# A nanobody against a BolA/IbaG family protein

The binder covers a largely helical surface of the target, a BolA/IbaG family iron-sulfur metabolism protein from Gammaproteobacteria. The patch mixes basic, aromatic and aliphatic side chains and extends across a loop to a neighbouring strand.

Target sequence: MHPNEVKKLLSAQIQCEHIEVFGEDQRHYEAILVSDEFSGKMKIKRHRMIYQALGDHMIADIHALSIKAYTPEEFQKLKQQD

Starting nanobody sequence: QVQLVESGGGMVQPGGSLRLSCAASGFTLDDYISSWVRRAPGKGPEWVSYIIDEDGFTLYADSVKGRFTISRDNAKNTLYLQMNSLKPEDTALYYCARLDLFDGLEEYWGQGTQVTVSS

Folding the sequences together gives this model.
């Protein structure tokens, strides 16, 4: 699956301020999502939202997905740590 | 000392059933994403099912939908795979795994339990 299709699936279900999906080999993917919808949620709940957004594609077409899910506040702090 | 120990494999005829167990120690199962992965002879890994959180959100490969059910018993810290209507194509070494929440990849694996479906 092209990483742009993964990005479309995620964007359709999660309102993100920023979203990037990498997967040049179309076998190992990394997704970076920045969304207020993650506020107040533990990492496992953020992962659930992403797995749910991808649905059957997660296991059929993707299955190797590294997930970095941030609130906008968390993401700003990461950018300021350099 | 995270450990995952699979059991419940064996030989069964086509159409039969088996229930695999994965006993977890060193962590609490419902805090992590867990998966069943199988490897048939001469083939690469196939992800069979995921279970995500305490509410039990699950995913299944099309090849096993309607036949296999992933579940867990949090009191026993044990993951299960109920396998019904087994086919020769289900013959494989079955592993349970825990995903790392930082990189999303299976970090810990069990030793596997063999399932053989033949007449």
């Amino acid at each position: 699956m092209h990483p742009n299709e993964v990005k479309k699936l995620l964007s359709a279900q999660i309102q993100c301020e920023h979203i990037e999906v990498f997967g040049e080999d179309q076998r190992h993917y990394e997704a970076i999502l920045v969304s207020d919808e993650f506020s107040g949620k533990m990492k496992i709940k953020r992962h659930r939202m992403i797995y749910q957004a991808l649905g059957d594609h997660m296991i059929a077409d993707i299955h190797a997905l590294s997930i970095k899910a941030y609130t906008p506040e968390e993401f700003q702090k990461l950018k300021q740590q350099d | 000392q995270v450990q995952l120990v699979e059991s419940g494999g064996g030989m069964v005829q086509p159409g039969g059933s088996l229930r695999l167990s994965c006993a977890a120690s060193g962590f609490t199962l419902d805090d992590y994403i867990s998966s069943w992965v199988r490897r048939a002879p001469g083939k690469g890994p196939e992800w069979v099912s995921y279970i995500i959180d305490e509410d039990g959100f699950t995913l299944y490969a099309d090849s096993v939908k309607g036949r296999f059910t992933i579940s867990r018993d949090n009191a026993k810290n044990t993951l299960y795979l109920q396998m019904n209507s087994l086919k020769p194509e289900d013959t494989a070494l079955y592993y349970c795994a825990r995903l790392d929440l930082f990189d999303g990849l299976e970090e810990y694996w069990g030793q596997g339990t063999q399932v053989t479906v033949s007449s």

All structures and binding effects described here come from computation, and none has been measured in a laboratory. Each variant is made from the baseline, the best design so far, and compared with it. Numbering is sequential along each chain and follows no antibody scheme. Target residues are identified as such, and all others belong to the 119-residue binder, whose three binding loops are CDR1, CDR2 and CDR3.

## CDR3 between strand and helix

Binder Asp103 lies at the fringe of target Leu65, Ser66 and Ile67. What does D103S do?

Prediction: The modelled interface improves, and D103S enters the baseline. Ser103 only grazes target Ser66. Elsewhere, Asp53 gains packing against target Lys45 and Leu59 against target Tyr51, while Phe102 loses its packing against target Lys43. A small, neutral side chain may be easier to accommodate here than a charge with no salt-bridge partner.

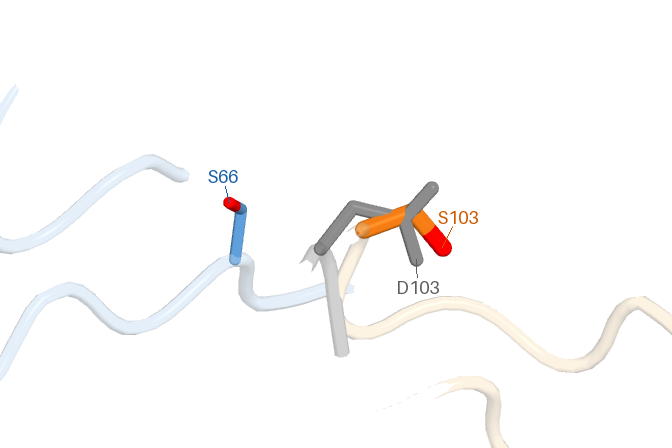
D103S beside target Ser66, with the old side chain in gray, the new one in orange and the target in blue. Only one of the repeated predictions is pictured each time, with dashes for its possible hydrogen bonds; some don't hold up in repeat predictions, and the text doesn't count them.

Leu99 makes only glancing contact with target Tyr51. How does L99F fare?

Prediction: Predicted binding is much weaker, so Leu99 stays. The variant has no reliable bound position. A rigid ring may be too bulky for this space.

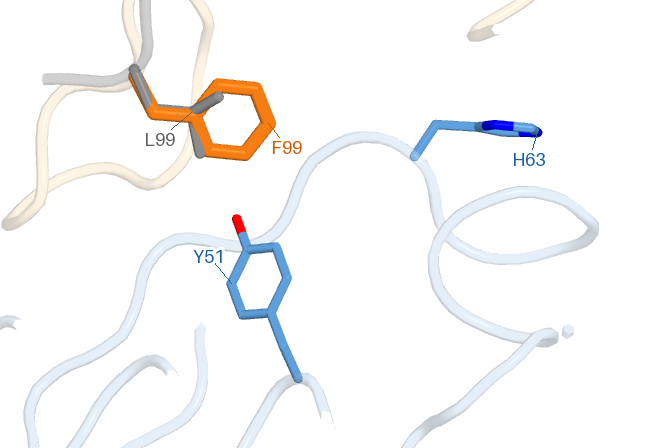
L99F with target Tyr51 and His63.

## CDR2 on the helical face

Tyr50 rests against target Tyr51 and Ile59 and hydrogen-bonds to the backbone of target His63. Asp55 forms salt bridges with target Lys45 and Arg48. What follows from Y50I with D55T?

Prediction: The pair comes out far behind in the prediction and is dropped. No dependable complex emerges. Losing either the aromatic ring or the negative charge could be responsible.

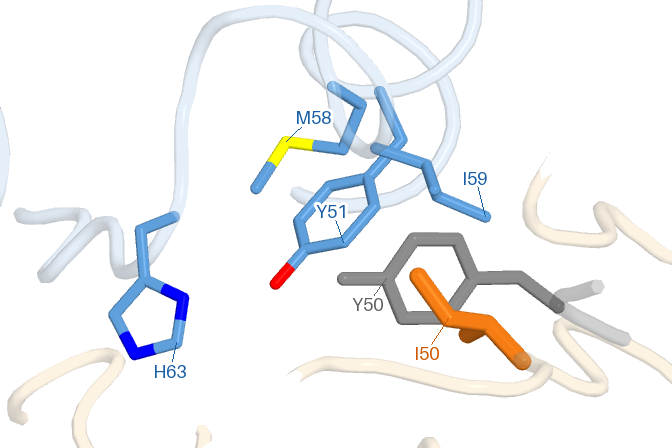
Y50I among target Tyr51, Met58, Ile59 and His63.

Asp55 pairs with target Lys45 and Arg48, and Phe57 lies against target Arg48 and Gln52. What is the effect of D55E with F57W?

Prediction: Predicted binding is stronger, and both edits are carried forward. Glu55 bridges to target Arg48 alone in this model, while Trp57 covers target Arg48, Tyr51 and Gln52. Binder Leu59 shifts its packing from target Tyr51 to target Ile59. The broader indole ring plausibly covers the helix better while glutamate preserves the charge, but neither edit is tested alone.

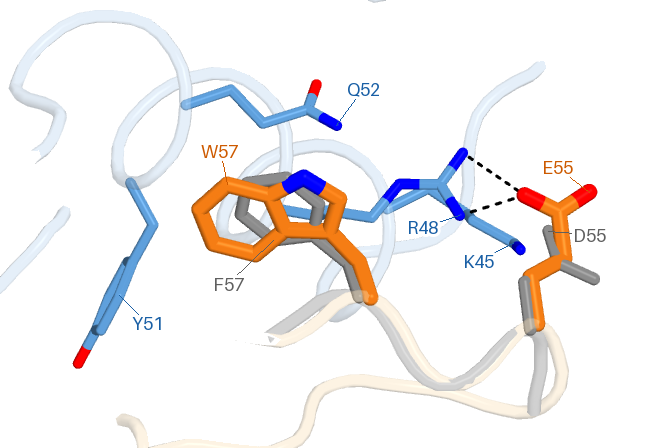
F57W and D55E with target Lys45, Arg48, Tyr51 and Gln52.

Tyr50 contacts target Tyr51 and Ile59, and Trp57 spans target Arg48, Tyr51 and Gln52. How do Y50S and W57L compare with the baseline?

Prediction: The modelled interface deteriorates sharply, and neither edit is kept. The binder cannot be placed with confidence, perhaps because two smaller side chains leave the surface around target Tyr51 poorly covered.

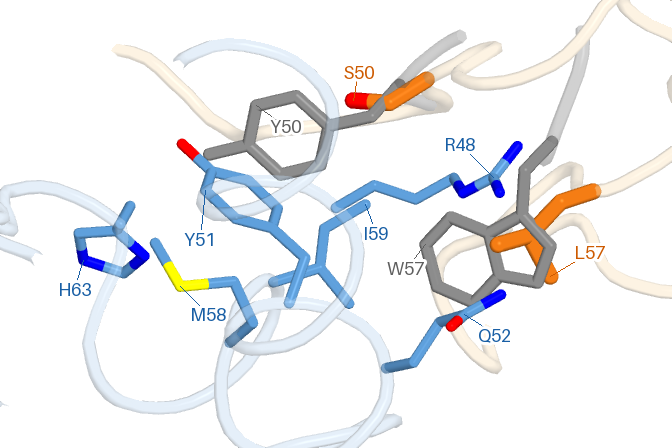
W57L and Y50S near target Arg48, Tyr51, Gln52 and Ile59.

## CDR1 and the neighbouring CDR3

Ile33 nestles against target Ile44, His47 and Tyr51. What happens with I33M?

Prediction: This edit is predicted to be strongly deleterious, and Ile33 remains. There is no trustworthy pose to inspect. Since methionine is also hydrophobic, the compact, branched shape of isoleucine probably matters.

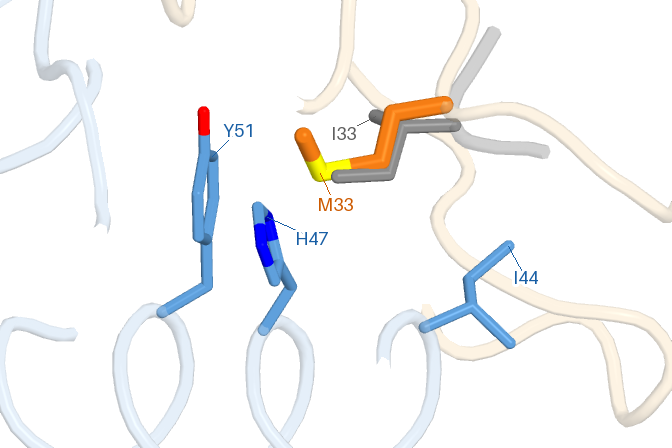
I33M facing target Ile44, His47 and Tyr51.

Ile33 has those same partners, and Leu105 leans on target Ala64. Where does I33L with L105W rank?

Prediction: It falls far behind in the prediction, leaving the baseline unchanged. Its binding geometry is unresolved. Moving the branch point at position 33 could spoil the fit, as could adding bulk at 105.

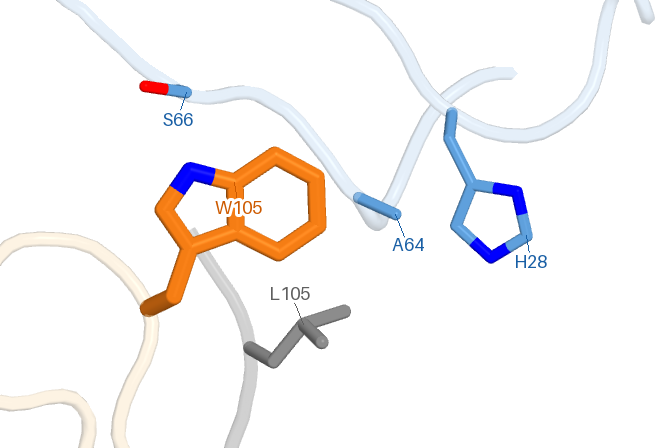
L105W with target His28, Ala64 and Ser66.

Tyr32 brushes target Ile44. Leu101 sits against target Ile44 and His47, and its backbone hydrogen-bonds to that histidine. What do Y32H and L101M do together?

Prediction: The combination is predicted to be beneficial and becomes the baseline. His32 and Met101 keep the same contacts, and Gly104 gains a backbone-to-backbone hydrogen bond with target Leu65. CDR3 may settle better against the strand, though the contacts do not reveal which edit helps.

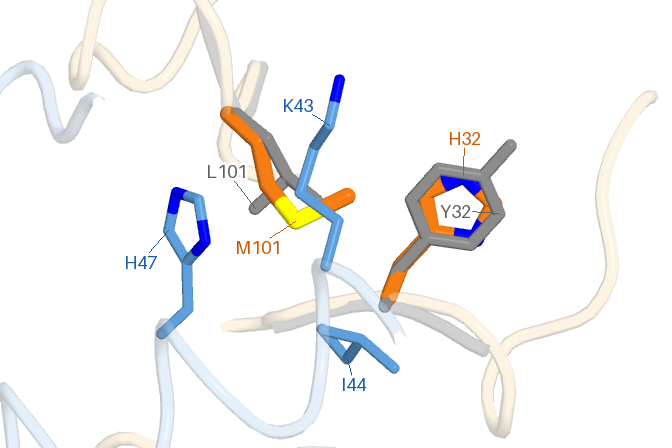
L101M and Y32H beside target Lys43, Ile44 and His47.

Asp31 just reaches target Ile44, while Ile33 fits against target Ile44, His47 and Tyr51. What is expected of D31G with I33L?

Prediction: Predicted binding is far weaker, and the pair is discarded. No convincing pose is found. Both variants containing I33L do badly, which casts suspicion on leucine, although glycine could also loosen CDR1.

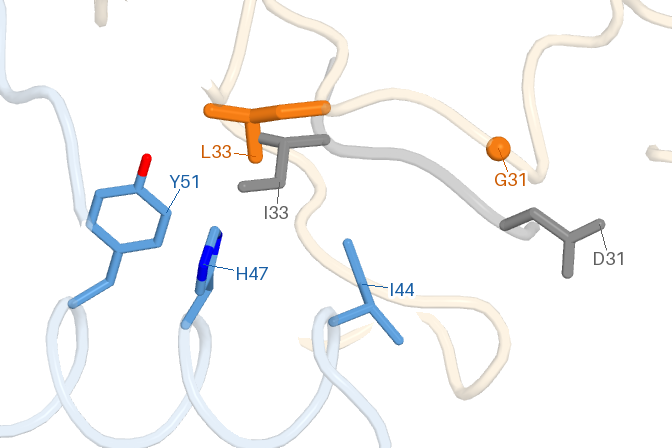
I33L and D31G with target Ile44, His47 and Tyr51.

## The basic patch and its surroundings

In the current baseline, Glu55 forms salt bridges with both target Lys45 and Arg48, and Leu105 contacts target Ala64. How does E55W with L105R perform?

Prediction: The modelled interface deteriorates greatly, so the baseline stands. The binder's placement is uncertain. One edit removes an acid from a basic patch and the other puts a charge beside a nonpolar residue, and either might be costly.

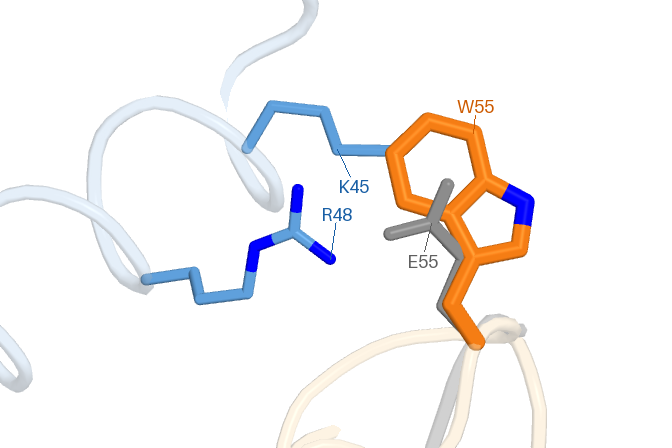
E55W next to target Lys45 and Arg48.

Asp53 both packs against and forms salt bridges with target Lys45 and Arg48. What does D53Q change?

Prediction: Binding is predicted to be much weaker, and Asp53 is retained. The complex has no well-defined arrangement. Glutamine is neutral and longer, so the likely cost is lost charge pairing, possibly with a poorer fit.

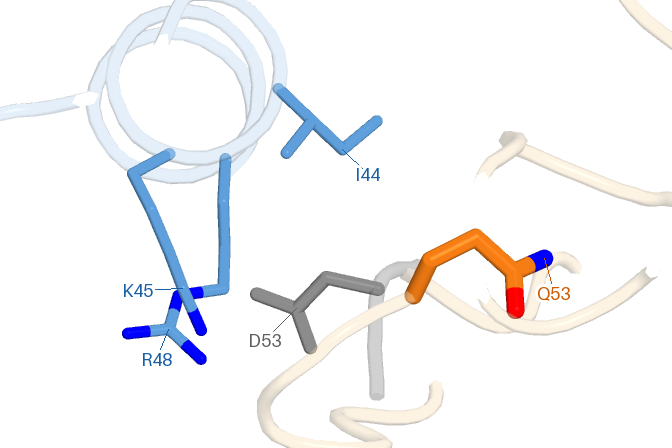
D53Q with target Ile44, Lys45 and Arg48.

## Around target Tyr51 and the adjoining strand

Tyr50 lies on target Tyr51 and Ile59, and Leu99 skims target Tyr51. What comes of Y50H with L99I?

Prediction: The variant trails far behind in the prediction and is set aside. It yields no reliable pose. The smaller, more polar histidine may replace tyrosine poorly, but an effect of Ile99 cannot be excluded.

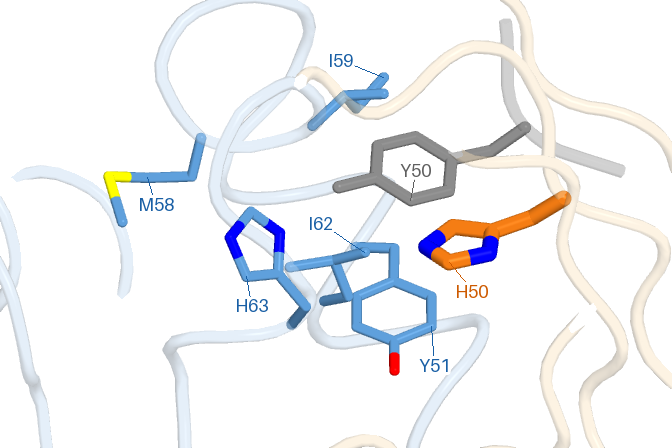
Y50H among target Tyr51, Met58, Ile59, Ile62 and His63.

Trp57 covers target Arg48, Tyr51 and Gln52, and Gly104 shares a backbone hydrogen bond with target Leu65. How does W57F with G104W turn out?

Prediction: These edits are predicted to be highly deleterious and are not adopted. The bound orientation is unclear. Earlier designs formed a complex with Phe57, so crowding or backbone strain from Trp104 is a reasonable suspect, though the smaller ring at 57 may contribute.

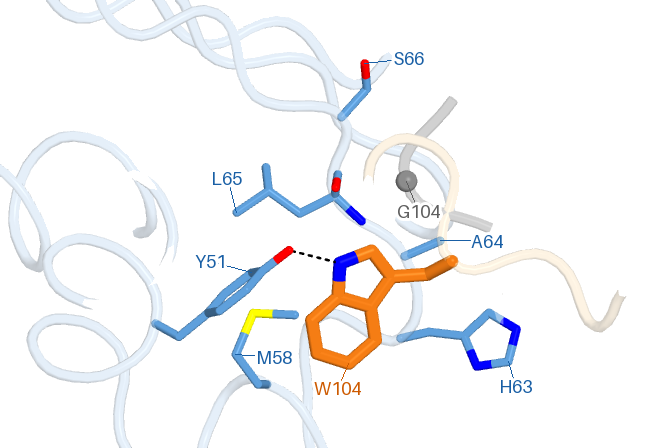
G104W near target Tyr51, His63, Ala64, Leu65 and Ser66.

Leu99 hardly reaches target Tyr51, and the backbone of Phe102 hydrogen-bonds to target Ser66. What is the result of L99K with F102G?

Prediction: The variant comes out ahead in the prediction and becomes the baseline. Lys99 lies against target Tyr51 and hydrogen-bonds to the backbone of target His63, while Gly102 keeps the bond to target Ser66. Leu59 loses its packing against target Met58, and Gly104 its bond to target Leu65. Lysine's slender chain and polar tip appear to suit this space, although F102G may share the credit.

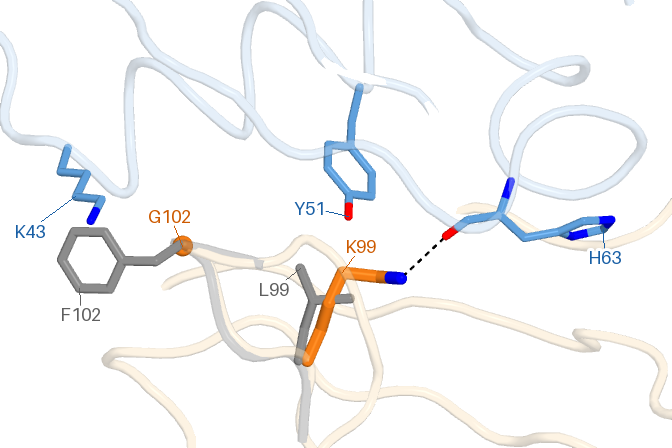
F102G and L99K with target Lys43, Tyr51 and His63.

His32 lightly contacts target Ile44, and Gly102 bonds through its backbone to target Ser66. What do H32P and G102L bring?

Prediction: Predicted binding is far weaker, and both edits are left behind. Neither new residue holds a consistent contact with the target. Lys99 no longer packs against target Tyr51, nor Met101 against target Lys43, although Leu59 regains target Met58. Either edit may distort the loops and displace their neighbours.

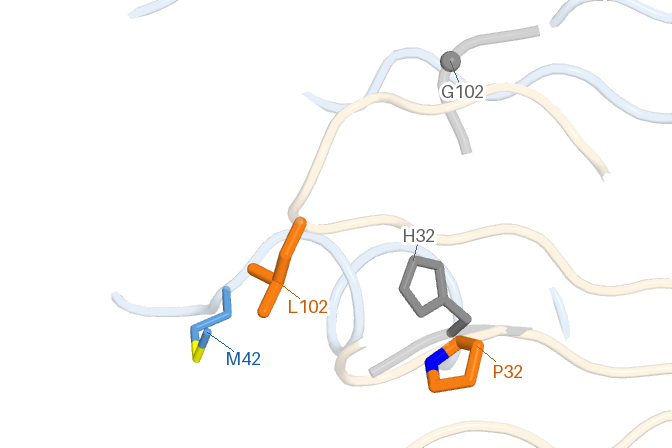
G102L and H32P with target Met42.

Tyr50 meets target Tyr51 and Ile59, and Gly102 has its backbone bond to target Ser66. How does Y50D with G102L compare?

Prediction: The modelled interface deteriorates severely, and the baseline holds. No credible pose results. Aspartate probably suits this hydrophobic site poorly, and leucine may restrict a loop shape that glycine allows.

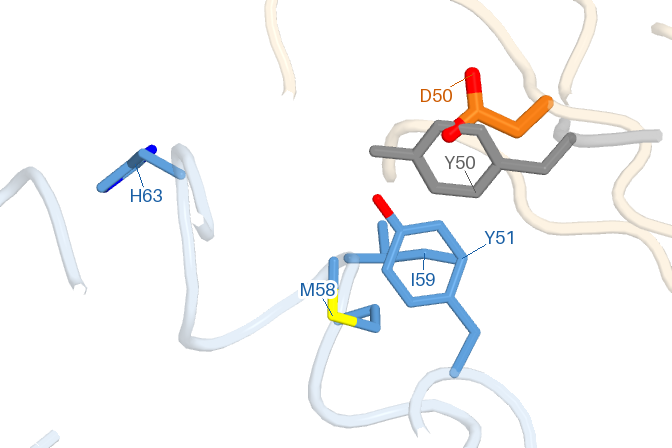
Y50D facing target Tyr51, Met58, Ile59 and His63.

Tyr50 packs against target Tyr51 and Ile59, and Trp57 against target Arg48, Tyr51 and Gln52. What about Y50W with W57M?

Prediction: The pair is predicted to be strongly deleterious and is not carried forward. The binder finds no dependable position. Tryptophan may be too large at 50, and methionine lacks the flat face that seems useful at 57.

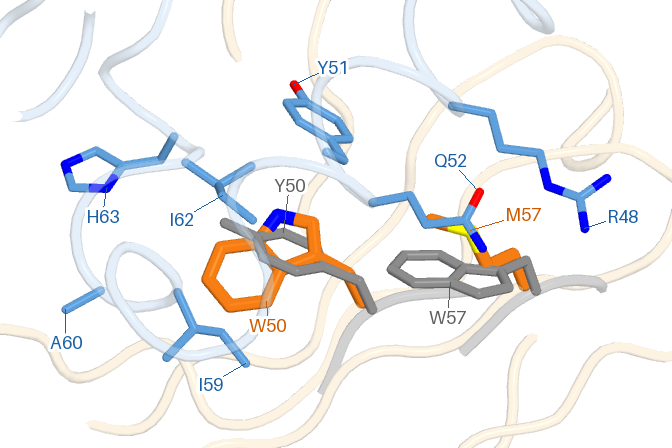
Y50W and W57M with target Arg48, Tyr51, Gln52, Ile59 and His63.

Trp57 rests on target Arg48, Tyr51 and Gln52, while Ser103 grazes target Leu65 and Ser66. Where does W57F with S103Y stand?

Prediction: It lands far behind in the prediction, so the baseline is kept. Phe57 retains the same three partners, and Tyr103 reaches target Lys68. New packing joins Asp53 to target Ile44, Leu59 to target Met58 and Leu105 to target His28. However, Ile52 loses its packing against target Ile44, Leu59 against target Ile59, and Gly102 loses its bond to target Ser66. The contacts alone do not explain so large a drop, though a smaller ring at 57 or a shifted CDR3 could contribute.

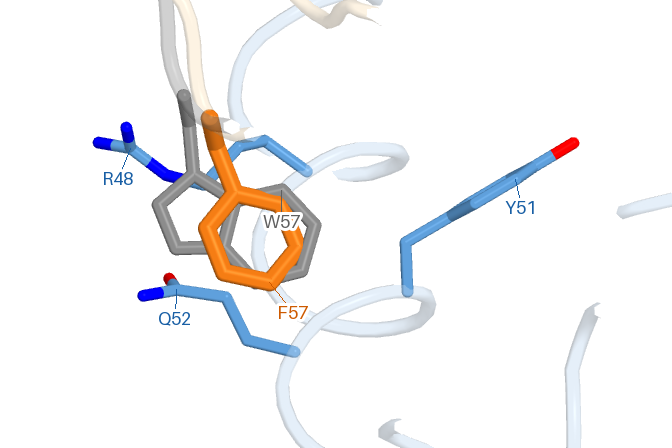
W57F against target Arg48, Tyr51 and Gln52.

## The whole interface

The best design carries Y32H, D55E, F57W, L99K, L101M, F102G and D103S. Its predicted binding is far stronger than that of the start, and its interface is modelled with confidence.

Final sequence: QVQLVESGGGMVQPGGSLRLSCAASGFTLDDHISSWVRRAPGKGPEWVSYIIDEEGWTLYADSVKGRFTISRDNAKNTLYLQMNSLKPEDTALYYCARKDMGSGLEEYWGQGTQVTVSS

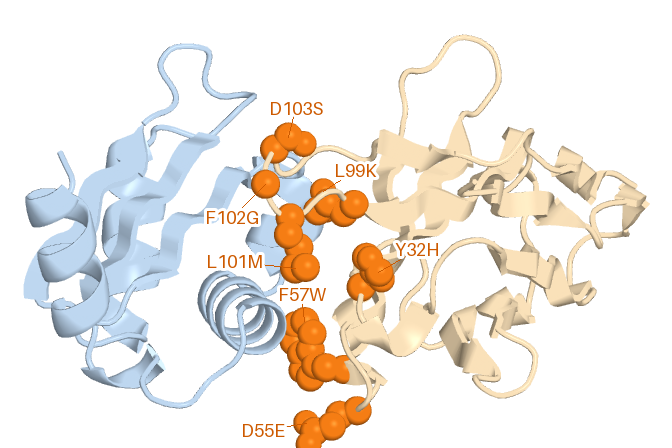
The final complex, with the target in pale blue, the binder in pale orange and side chains that differ from the start as orange spheres.

The predictions favor a closely fitted hydrophobic core around target Tyr51, built from branched Ile33 and Ile52 and aromatic Tyr50 and Trp57. Framework Trp47 and Leu59 extend it over target Ile59. Beside it, acidic side chains at binder positions 53 to 55 complement target Lys45 and Arg48. Single edits support Ile33 and Asp53 most directly. The evidence for Tyr50 and Trp57 comes from paired edits, and Trp47, Ile52, Glu54 and Leu59 are never varied.

In CDR3, the predictions favor flexible Lys99 reaching the backbone of target His63, hydrophobic Met101 against target Lys43, Ile44 and His47, and small residues at 102 to 104 beside the strand. They disfavor neutralizing Asp53, reshaping Ile33 or placing phenylalanine at 99, as well as combinations that replace Tyr50, shrink Trp57, remove the acid at 55 or add bulk at 102 to 105.